# Designing a minibinder against a PTS sugar transporter subunit IIA

The target is subunit IIA of a PTS sugar transporter from Angelakisella massiliensis, or possibly one domain of it. The binding site combines a largely nonpolar helical surface with neighbouring loops and a few charged side chains. All structures and binding effects described here come from computation, not from laboratory measurement.

Target sequence: MLRDRMTRIHIQTRQRAENWREAIRLAAMPLVEDQSVQLEYVDACIRVVEQEGPYIIFSEGVAVAHARPEDGVLHSSIALLRLVEPVTFDNGRKVRLLFVMAAESARAHLDTLIDVATLCGDTGVQQLLLDAVDAKEMYEIFRDGDI

Starting binder, 65 residues: MKVFLPVLRELVEEAEGKDPKEYKELERAFEEVERAIENYNGGDGIEDLLKALKQFEVALDKANQ

Computed backbone of the complex, before any changes:
């Protein structure tokens, strides 16, 4: 369940980010601050997007940044940043919901990817997250849902 | 998504030798994940990817029984 890897402080809403690199840094910062990941993990996520392109975009408006367990993951965790104004990736795709996922093992990585892909295929949940008043309401969607 | 494949391949390698029949099915399921990732294009193919990942998970559990 995604809720098992998220706390309230992992969820943010902001007006905008300067660019997609900054969006990833902002989204991941709570994970660095609570020691779920080392700072190097954030750089690894950015490098993956630079090297592999925009494959992290899972659906219209949604992206999931991740790197490997050995890239600085301390505890399996997920962060979410919602942007009022979308950030644009190099392929022109626009994102308002940016997840950063960290998994401490190969099995945890598989489990997390299945859960996030399930979420990204559910336009109802995406709309609830976009329509939420604040990060607290966004967190309640995960806490109270079967996601 | 290509950075994800080595992580999944590690799971396949860890299952080798435990149940040879189920291991062959796990290899097939992994090939389907590879194909789904290869065909994945910024949201296009998300349902195929999810189906392949779920089938891989089932095959992985059987190979490790």
């Amino acid at each position: 369940m995604l809720r098992d890897r998220m706390t309230r402080i992992h969820i943010q809403t902001r007006q905008r980010a300067e660019n997609w690199r900054e969006a990833i840094r902002l989204a991941a910062m709570p994970l660095v601050e609570d020691q779920s990941v080392q700072l190097e993990y954030v750089d690894a996520c950015i490098r993956v997007v630079e090297q592999e392109g925009p494959y992290i975009i899972f659906s219209e408006g949604v992206a999931v940044a991740h790197a490997r367990p050995e890239d600085g993951v301390l505890h399996s965790s997920i962060a979410l940043l919602r942007l009022v104004e979308p950030v644009t990736f190099d392929n022109g795709r626009k994102v308002r919901l940016l997840f950063v996922m960290a998994a401490e093992s190969a099995r945890a990585h598989l489990d997390t990817l299945i859960d996030v892909a399930t979420l990204c295929g559910d336009t109802g949940v995406q709309q609830l997250l976009l329509d939420a008043v604040d990060a607290k309401e966004m967190y309640e969607i995960f806490r109270d849902g079967d996601i | 998504m290509k950075v994800f494949l080595p992580v999944l391949r590690e799971l396949v390698e860890e299952a080798e030798g435990k149940d040879p029949k189920e291991y062959k099915e796990l290899e097939r399921a992994f090939e389907e994940v590879e194909r789904a990732i290869e065909n994945y294009n910024g949201g296009d193919g998300i349902e195929d990817l999810l189906k392949a990942l779920k089938q891989f998970e089932v095959a992985l559990d059987k190979a490790n029984q």

The binder's first helix lies against the target's Glu52, His66 to Pro69, and Ala106 to Leu113. Its third helix covers the target's Arg107 to Thr118, and the preceding loop meets the target's Ile57, Phe58 and Arg93. Each variant is compared with the baseline, the best design so far.

## Lys24 to Arg, Gly42 to Pro, Ile46 to Pro

Neither this variant nor the baseline is predicted to be the better binder. Position 24, in the second helix, makes no lasting contact either way. In the loop, Pro42 replaces a backbone hydrogen bond to the target's Arg93 with packing against Arg93 and Ile57. In the third helix, Pro46 trades the target's Phe58 and Ala117 for Cys120 and Gly121. The starting design remains the baseline.

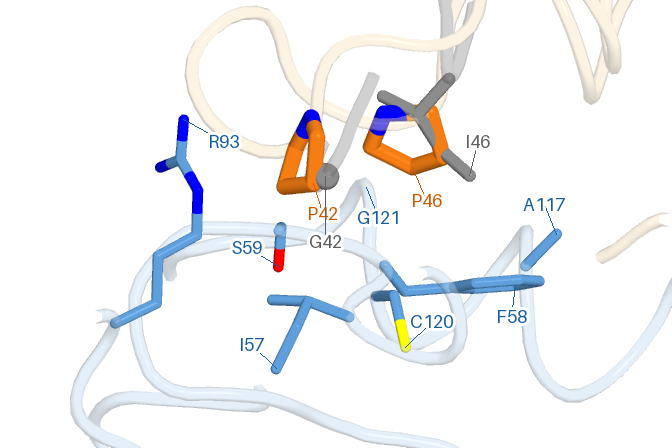
Ile46 to Pro and Gly42 to Pro near the target's Ile57, Phe58, Arg93 and Cys120, with old side chains gray, new ones orange and target residues blue. Each close-up shows one of several predicted models, with close polar atoms joined by dashes; the text follows the consensus of the predictions, so the two can differ.

## Lys2 to Arg, Tyr40 to Arg, Gly42 to Pro

It would seem that these substitutions leave predicted affinity higher. Arg2 keeps the backbone hydrogen bond to the target's Glu52. Tyr40 packs on the target's Phe58 and bonds to the backbone of Ile57 and Phe58, whereas Arg40 bonds to that of Tyr55 and Ile57. Pro42 leaves the target's Arg93 for Pro54 and Tyr55.

Arginine is a good donor to backbone carbonyls and proline stiffens loops, so the loop may fit better, though no single substitution can be credited. All three enter the baseline.

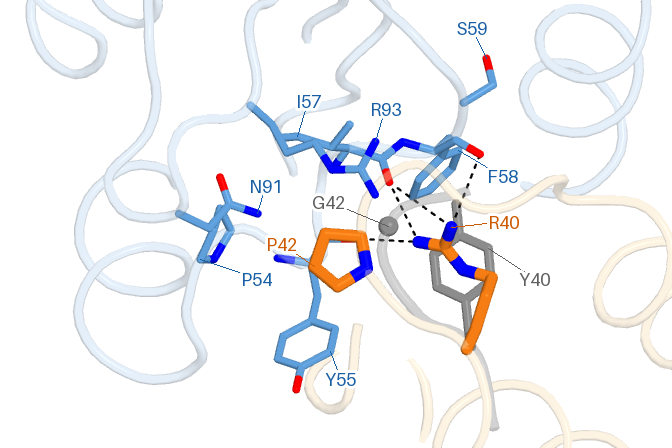
Tyr40 to Arg and Gly42 to Pro beside the target's Pro54, Tyr55, Ile57 and Arg93.

## Met1 to Phe

If tested, this variant should come out behind the baseline. The terminal residue keeps the target's Phe58 and gains His66, but loses its backbone hydrogen bond to Glu52. A rigid ring may fit here less readily than flexible methionine, which stays.

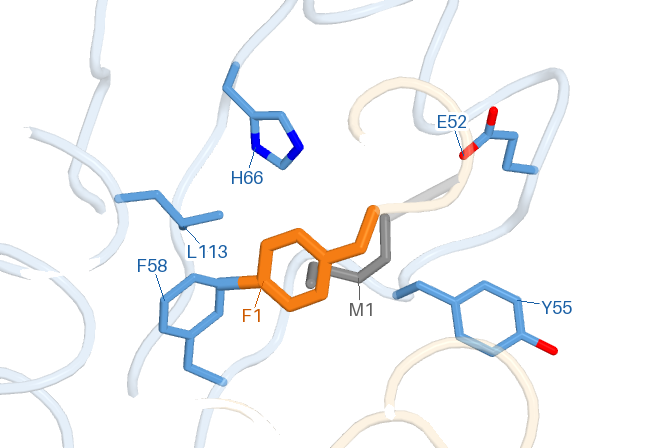
Met1 to Phe among the target's Glu52, Tyr55, Phe58 and His66.

## Val7 to Ile

This substitution seems to leave modelled affinity intact. In the first helix, valine already packs against the target's Arg68, Ala106 and His109. Isoleucine also reaches Pro69, without evident benefit, and is not adopted.

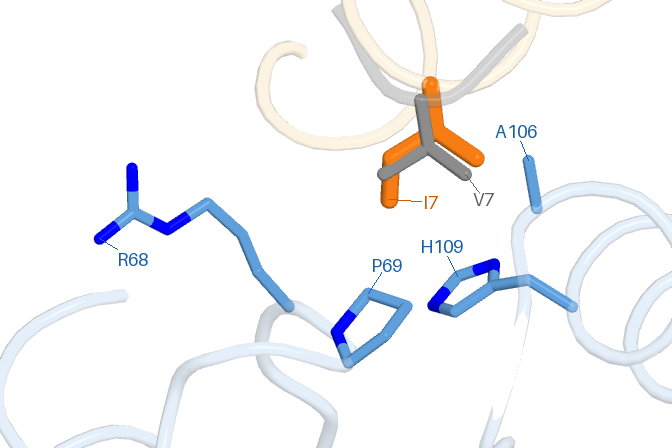
Val7 to Ile against the target's Arg68, Pro69, Ala106 and His109.

## Met1 to Asn, Gly43 to Lys, Ile46 to Phe

With these substitutions, computed affinity decreases relative to the baseline. Asn1 rests against the target's Glu52 and Tyr55, giving up the Glu52 hydrogen bond and Phe58 packing. Lys43 finds no steady partner where glycine grazes the target's Ile57 and Arg93. Phe46 retains the target's Phe58 but exchanges Ala117 for Ser59 and Cys120. Lost nonpolar packing or added bulk could be responsible, and all three are dropped.

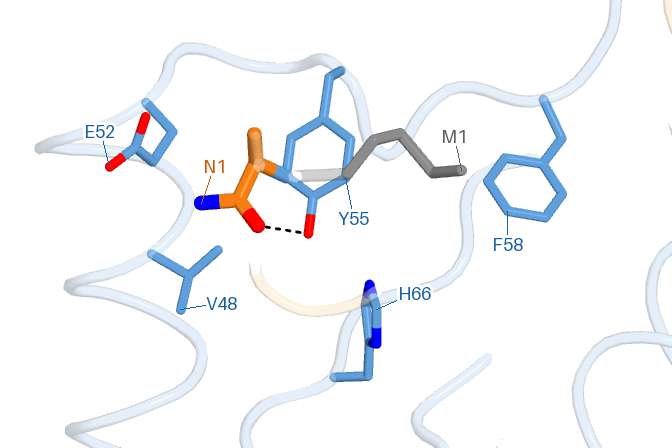
Met1 to Asn near the target's Glu52, Tyr55 and Phe58.

## Phe4 to Leu, Arg40 to Phe, Pro42 to Gly

This variant is expected to bind as avidly as the baseline. In the first helix, Leu4 covers the same target residues as phenylalanine: His66, His109 and Leu113. Phe40 replaces hydrogen bonds with packing on the target's Ile57 and Phe58, while Gly42 leaves Pro54 and Tyr55 to bond with Arg93. The loop may have more than one workable arrangement, or the effects may cancel. The baseline stands.

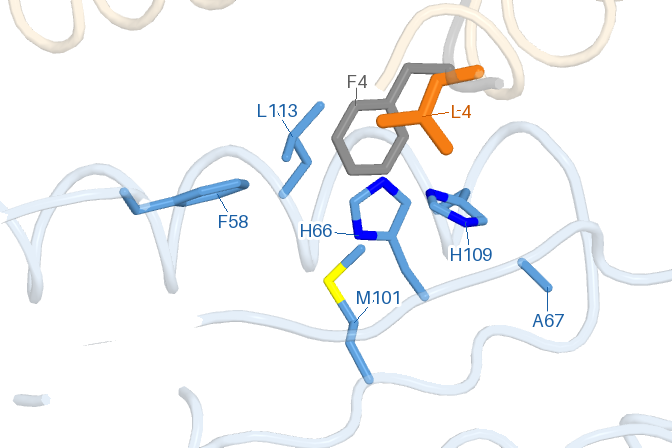
Phe4 to Leu beside the target's His66, His109 and Leu113.

## Asp44 to Glu

Between this variant and the baseline, the prediction favors neither. Both acidic side chains only brush the target's Phe58 from the loop, so the extra length probably has little to act on. Asp44 stays.

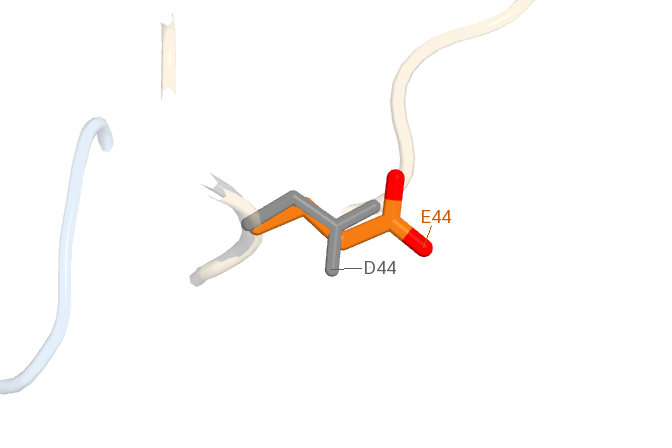
Asp44 to Glu, with no target residue near enough to be drawn.

## Ile46 to Pro

On its own, this substitution appears to leave predicted affinity where it was. Proline keeps the target's Ala117 and trades Phe58 for Cys120 and Gly121, while the binder's Arg40 loses its bonds to the target backbone. Proline is often tolerated near the start of a helix, which may account for the tie. Ile46 is retained.

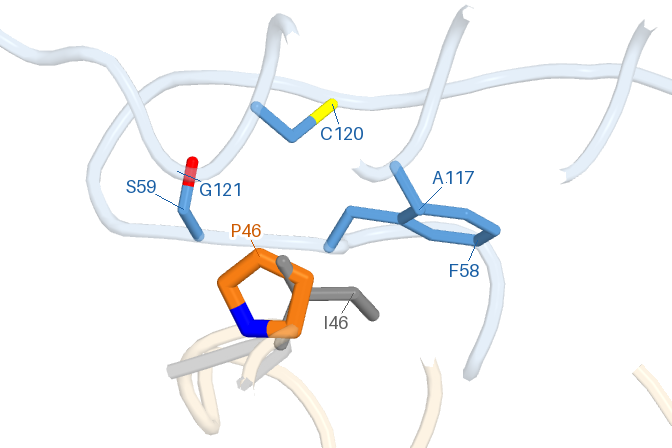
Ile46 to Pro near the target's Phe58, Ala117, Cys120 and Gly121.

## Met1 to Leu, Asp44 to Gln, Leu50 to Lys

In a test, this variant would be expected to fall far behind the baseline. Leu1 keeps the target's Phe58 and bonds to the Tyr55 backbone, but the binder's first three residues all lose their hydrogen bonds to Glu52. Gln44 has no steady contact. In the third helix, Lys50 keeps the target's Ala117 and Thr118 but loses Ile114.

Placing a charge on this largely nonpolar patch is a plausible cause, although the disturbed terminus could matter too. None is kept.

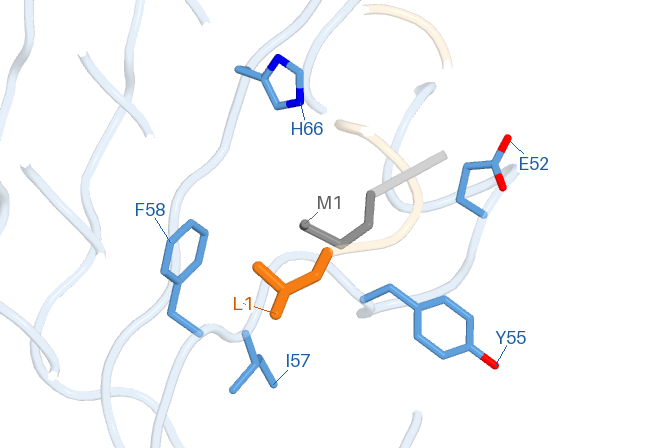
Met1 to Leu near the target's Glu52, Tyr55 and Phe58.

## Phe4 to Ala

This substitution seems to enhance predicted affinity. Phenylalanine packs on the target's His66, His109 and Leu113, whereas alanine only skims the latter two. The binder's Met1 and Arg2 also lose their hydrogen bonds to the target's Glu52.

The contacts do not explain the gain. Perhaps the ring is an awkward fit, but that is only an inference. Ala4 joins the baseline.

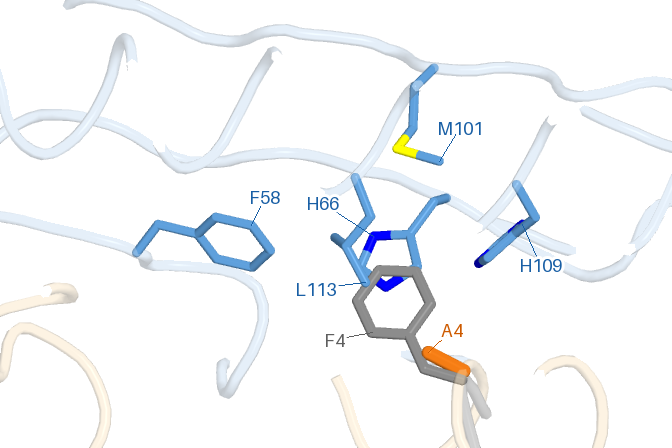
Phe4 to Ala facing the target's His66, His109 and Leu113.

## Arg2 to Lys

With lysine restored, computed affinity matches the baseline. Both long, positive side chains pack against the target's Tyr55, so they appear interchangeable in this design. Arg2 stays.

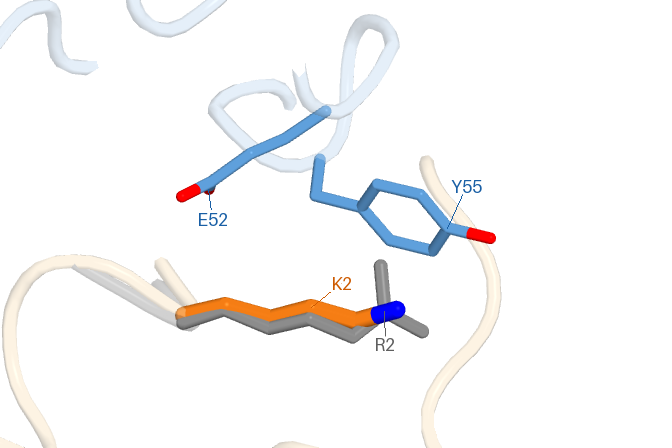
Arg2 to Lys beside the target's Glu52 and Tyr55.

## Ala4 to Leu

The Leu4 binder should bind about as avidly as the baseline, by prediction. Leucine packs on the target's Leu113, which alanine only skims, and the binder's Met1 and Arg2 regain their bonds to Glu52. Meanwhile, contacts with the target's Tyr55, Pro69 and Phe58 backbone are lost. Filling this space brings no apparent net advantage, so Ala4 remains.

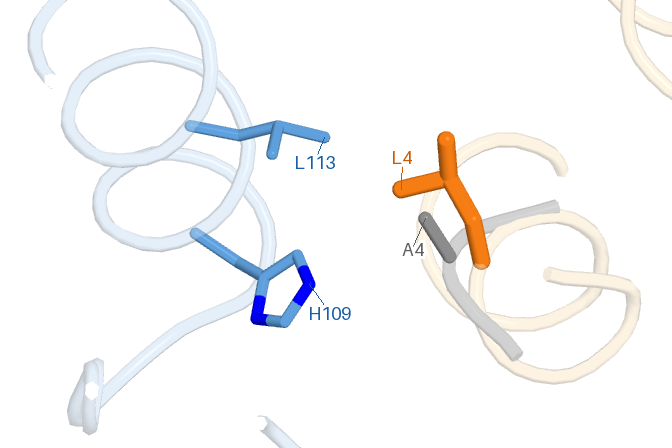
Ala4 to Leu next to the target's His109 and Leu113.

## Leu53 to His, Glu57 to Pro, Asp61 to Asn

Of this variant and the baseline, the better predicted binder is the baseline, by a wide margin. In its third helix, Leu53 packs on the target's Leu113 and Ile114, while Glu57 and Asp61 form salt bridges with Arg107.

The variant cannot be placed reliably on the target, so its contacts are unknown. It makes a nonpolar position polar, removes both negative charges and puts proline in mid-helix. Any of these could be damaging, and all are discarded.

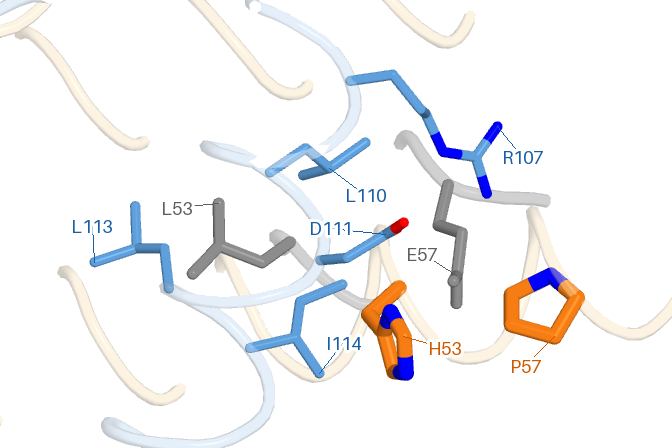
Leu53 to His and Glu57 to Pro, laid onto the earlier design's pose, near the target's Arg107, Leu113 and Ile114.

## Met1 to Phe, alongside Ala4

In this setting, phenylalanine would seem to leave predicted affinity lower. It leaves methionine's partner, the target's Tyr55, for Phe58, His66 and Leu113, and the binder's Ile46 loses the target's Cys120. With either residue at position 4, the ring finds new partners yet fares worse, possibly because it shifts the terminus unfavorably. Met1 stays.

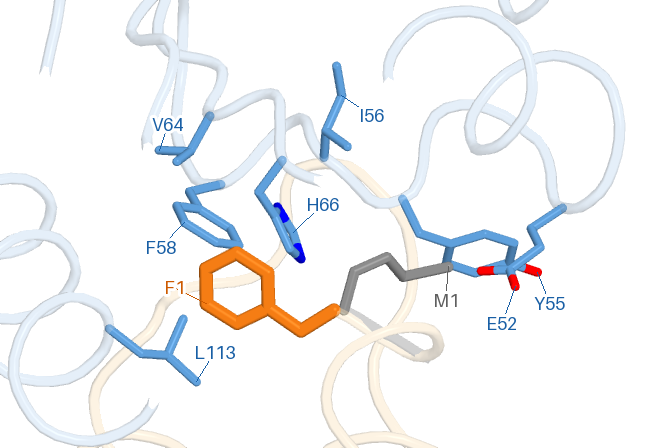
Met1 to Phe among the target's Tyr55, Phe58, His66 and Leu113.

## Val7 to Ile, alongside Ala4

If tested, this variant is expected to come out level with the baseline. Both side chains pack against the target's Arg68, Pro69, Ala106 and His109. Valine seems large enough already and is kept.

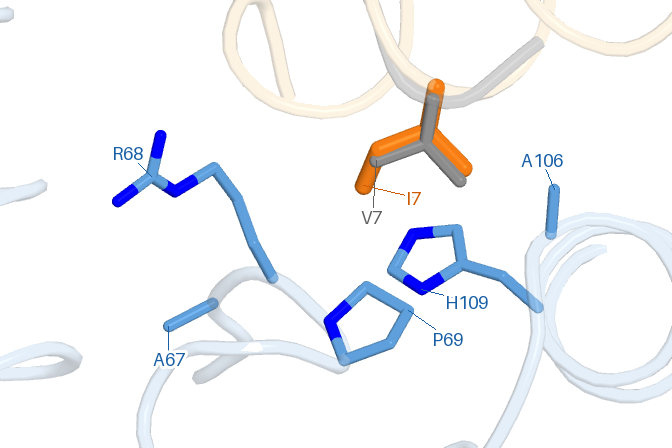
Val7 to Ile beside the target's Arg68, Pro69, Ala106 and His109.

## Glu10 to Tyr

This substitution appears to leave computed affinity intact. In the first helix, tyrosine packs on the target's Ala106, which glutamate hardly reaches. The contact is probably too peripheral to matter, and Glu10 remains.

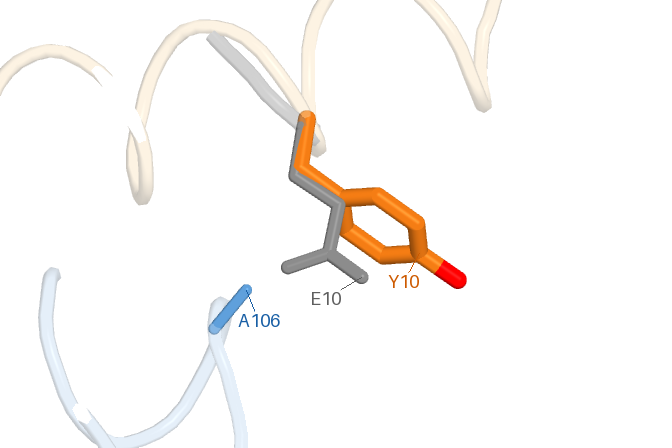
Glu10 to Tyr beside the target's Ala106.

## Leu53 to Phe, Lys54 to Met, Phe56 to Tyr

With these third-helix substitutions, predicted affinity drops sharply relative to the baseline. Phe53 adds the target's Ala117 to Leu113 and Ile114, Met54 loses lysine's packing on Ile114, and Tyr56 stays on Leu110. The binder's Val7 also loses the target's Arg68 and Pro69. Extra bulk may unseat the neighbouring first helix, though the cause is not isolated. The baseline is unchanged.

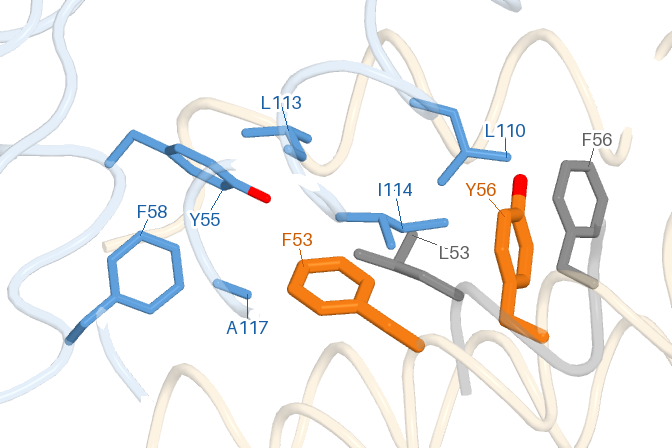
Leu53 to Phe and Phe56 to Tyr against the target's Leu110, Leu113, Ile114 and Ala117.

## The resulting design

The best design overall carries Lys2 to Arg, Phe4 to Ala, Tyr40 to Arg and Gly42 to Pro. It is predicted to bind better than the start, with a confidently modelled interface.

Final sequence: MRVALPVLRELVEEAEGKDPKEYKELERAFEEVERAIENRNPGDGIEDLLKALKQFEVALDKANQ

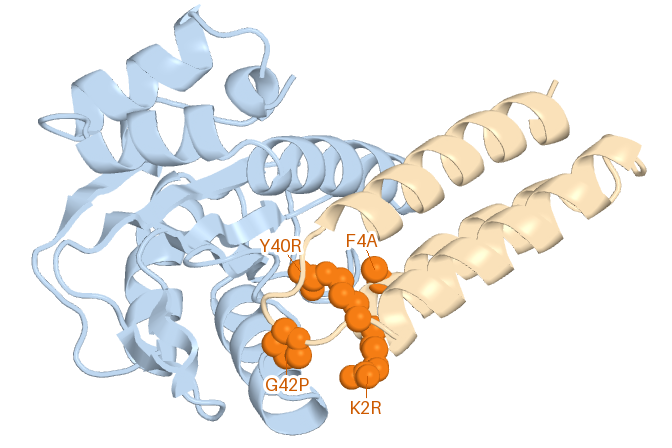
The whole final complex, with the target pale blue, the binder pale orange and side chains that differ from the start as orange spheres.

## What this target wants from a binder

The predictions favor a third helix that sets Leu50, Leu53 and Phe56 against the target's Leu110, Leu113, Ile114 and Ala117, with acidic residues at 57 and 61 facing Arg107. Every large loss involves this face, always with several substitutions at once. Charge at 50, polar or bulkier residues at 53, and mid-helix proline are therefore suspects to avoid rather than proven causes.

At the binder's N-terminus and first helix, the predictions favor methionine over phenylalanine at 1, alanine or leucine at 4, and valine or isoleucine at 7. Val3, Leu8 and Leu11 supply further nonpolar packing, although they are never varied.

In the binder's loop, Arg40 and Pro42 are favored as a pair, lying along the target's Pro54 to Phe58, with Gly43 bonding to the Ile57 backbone. Position 46 accepts isoleucine or proline. Throughout, added bulk and added contacts do not by themselves bring better predicted binding.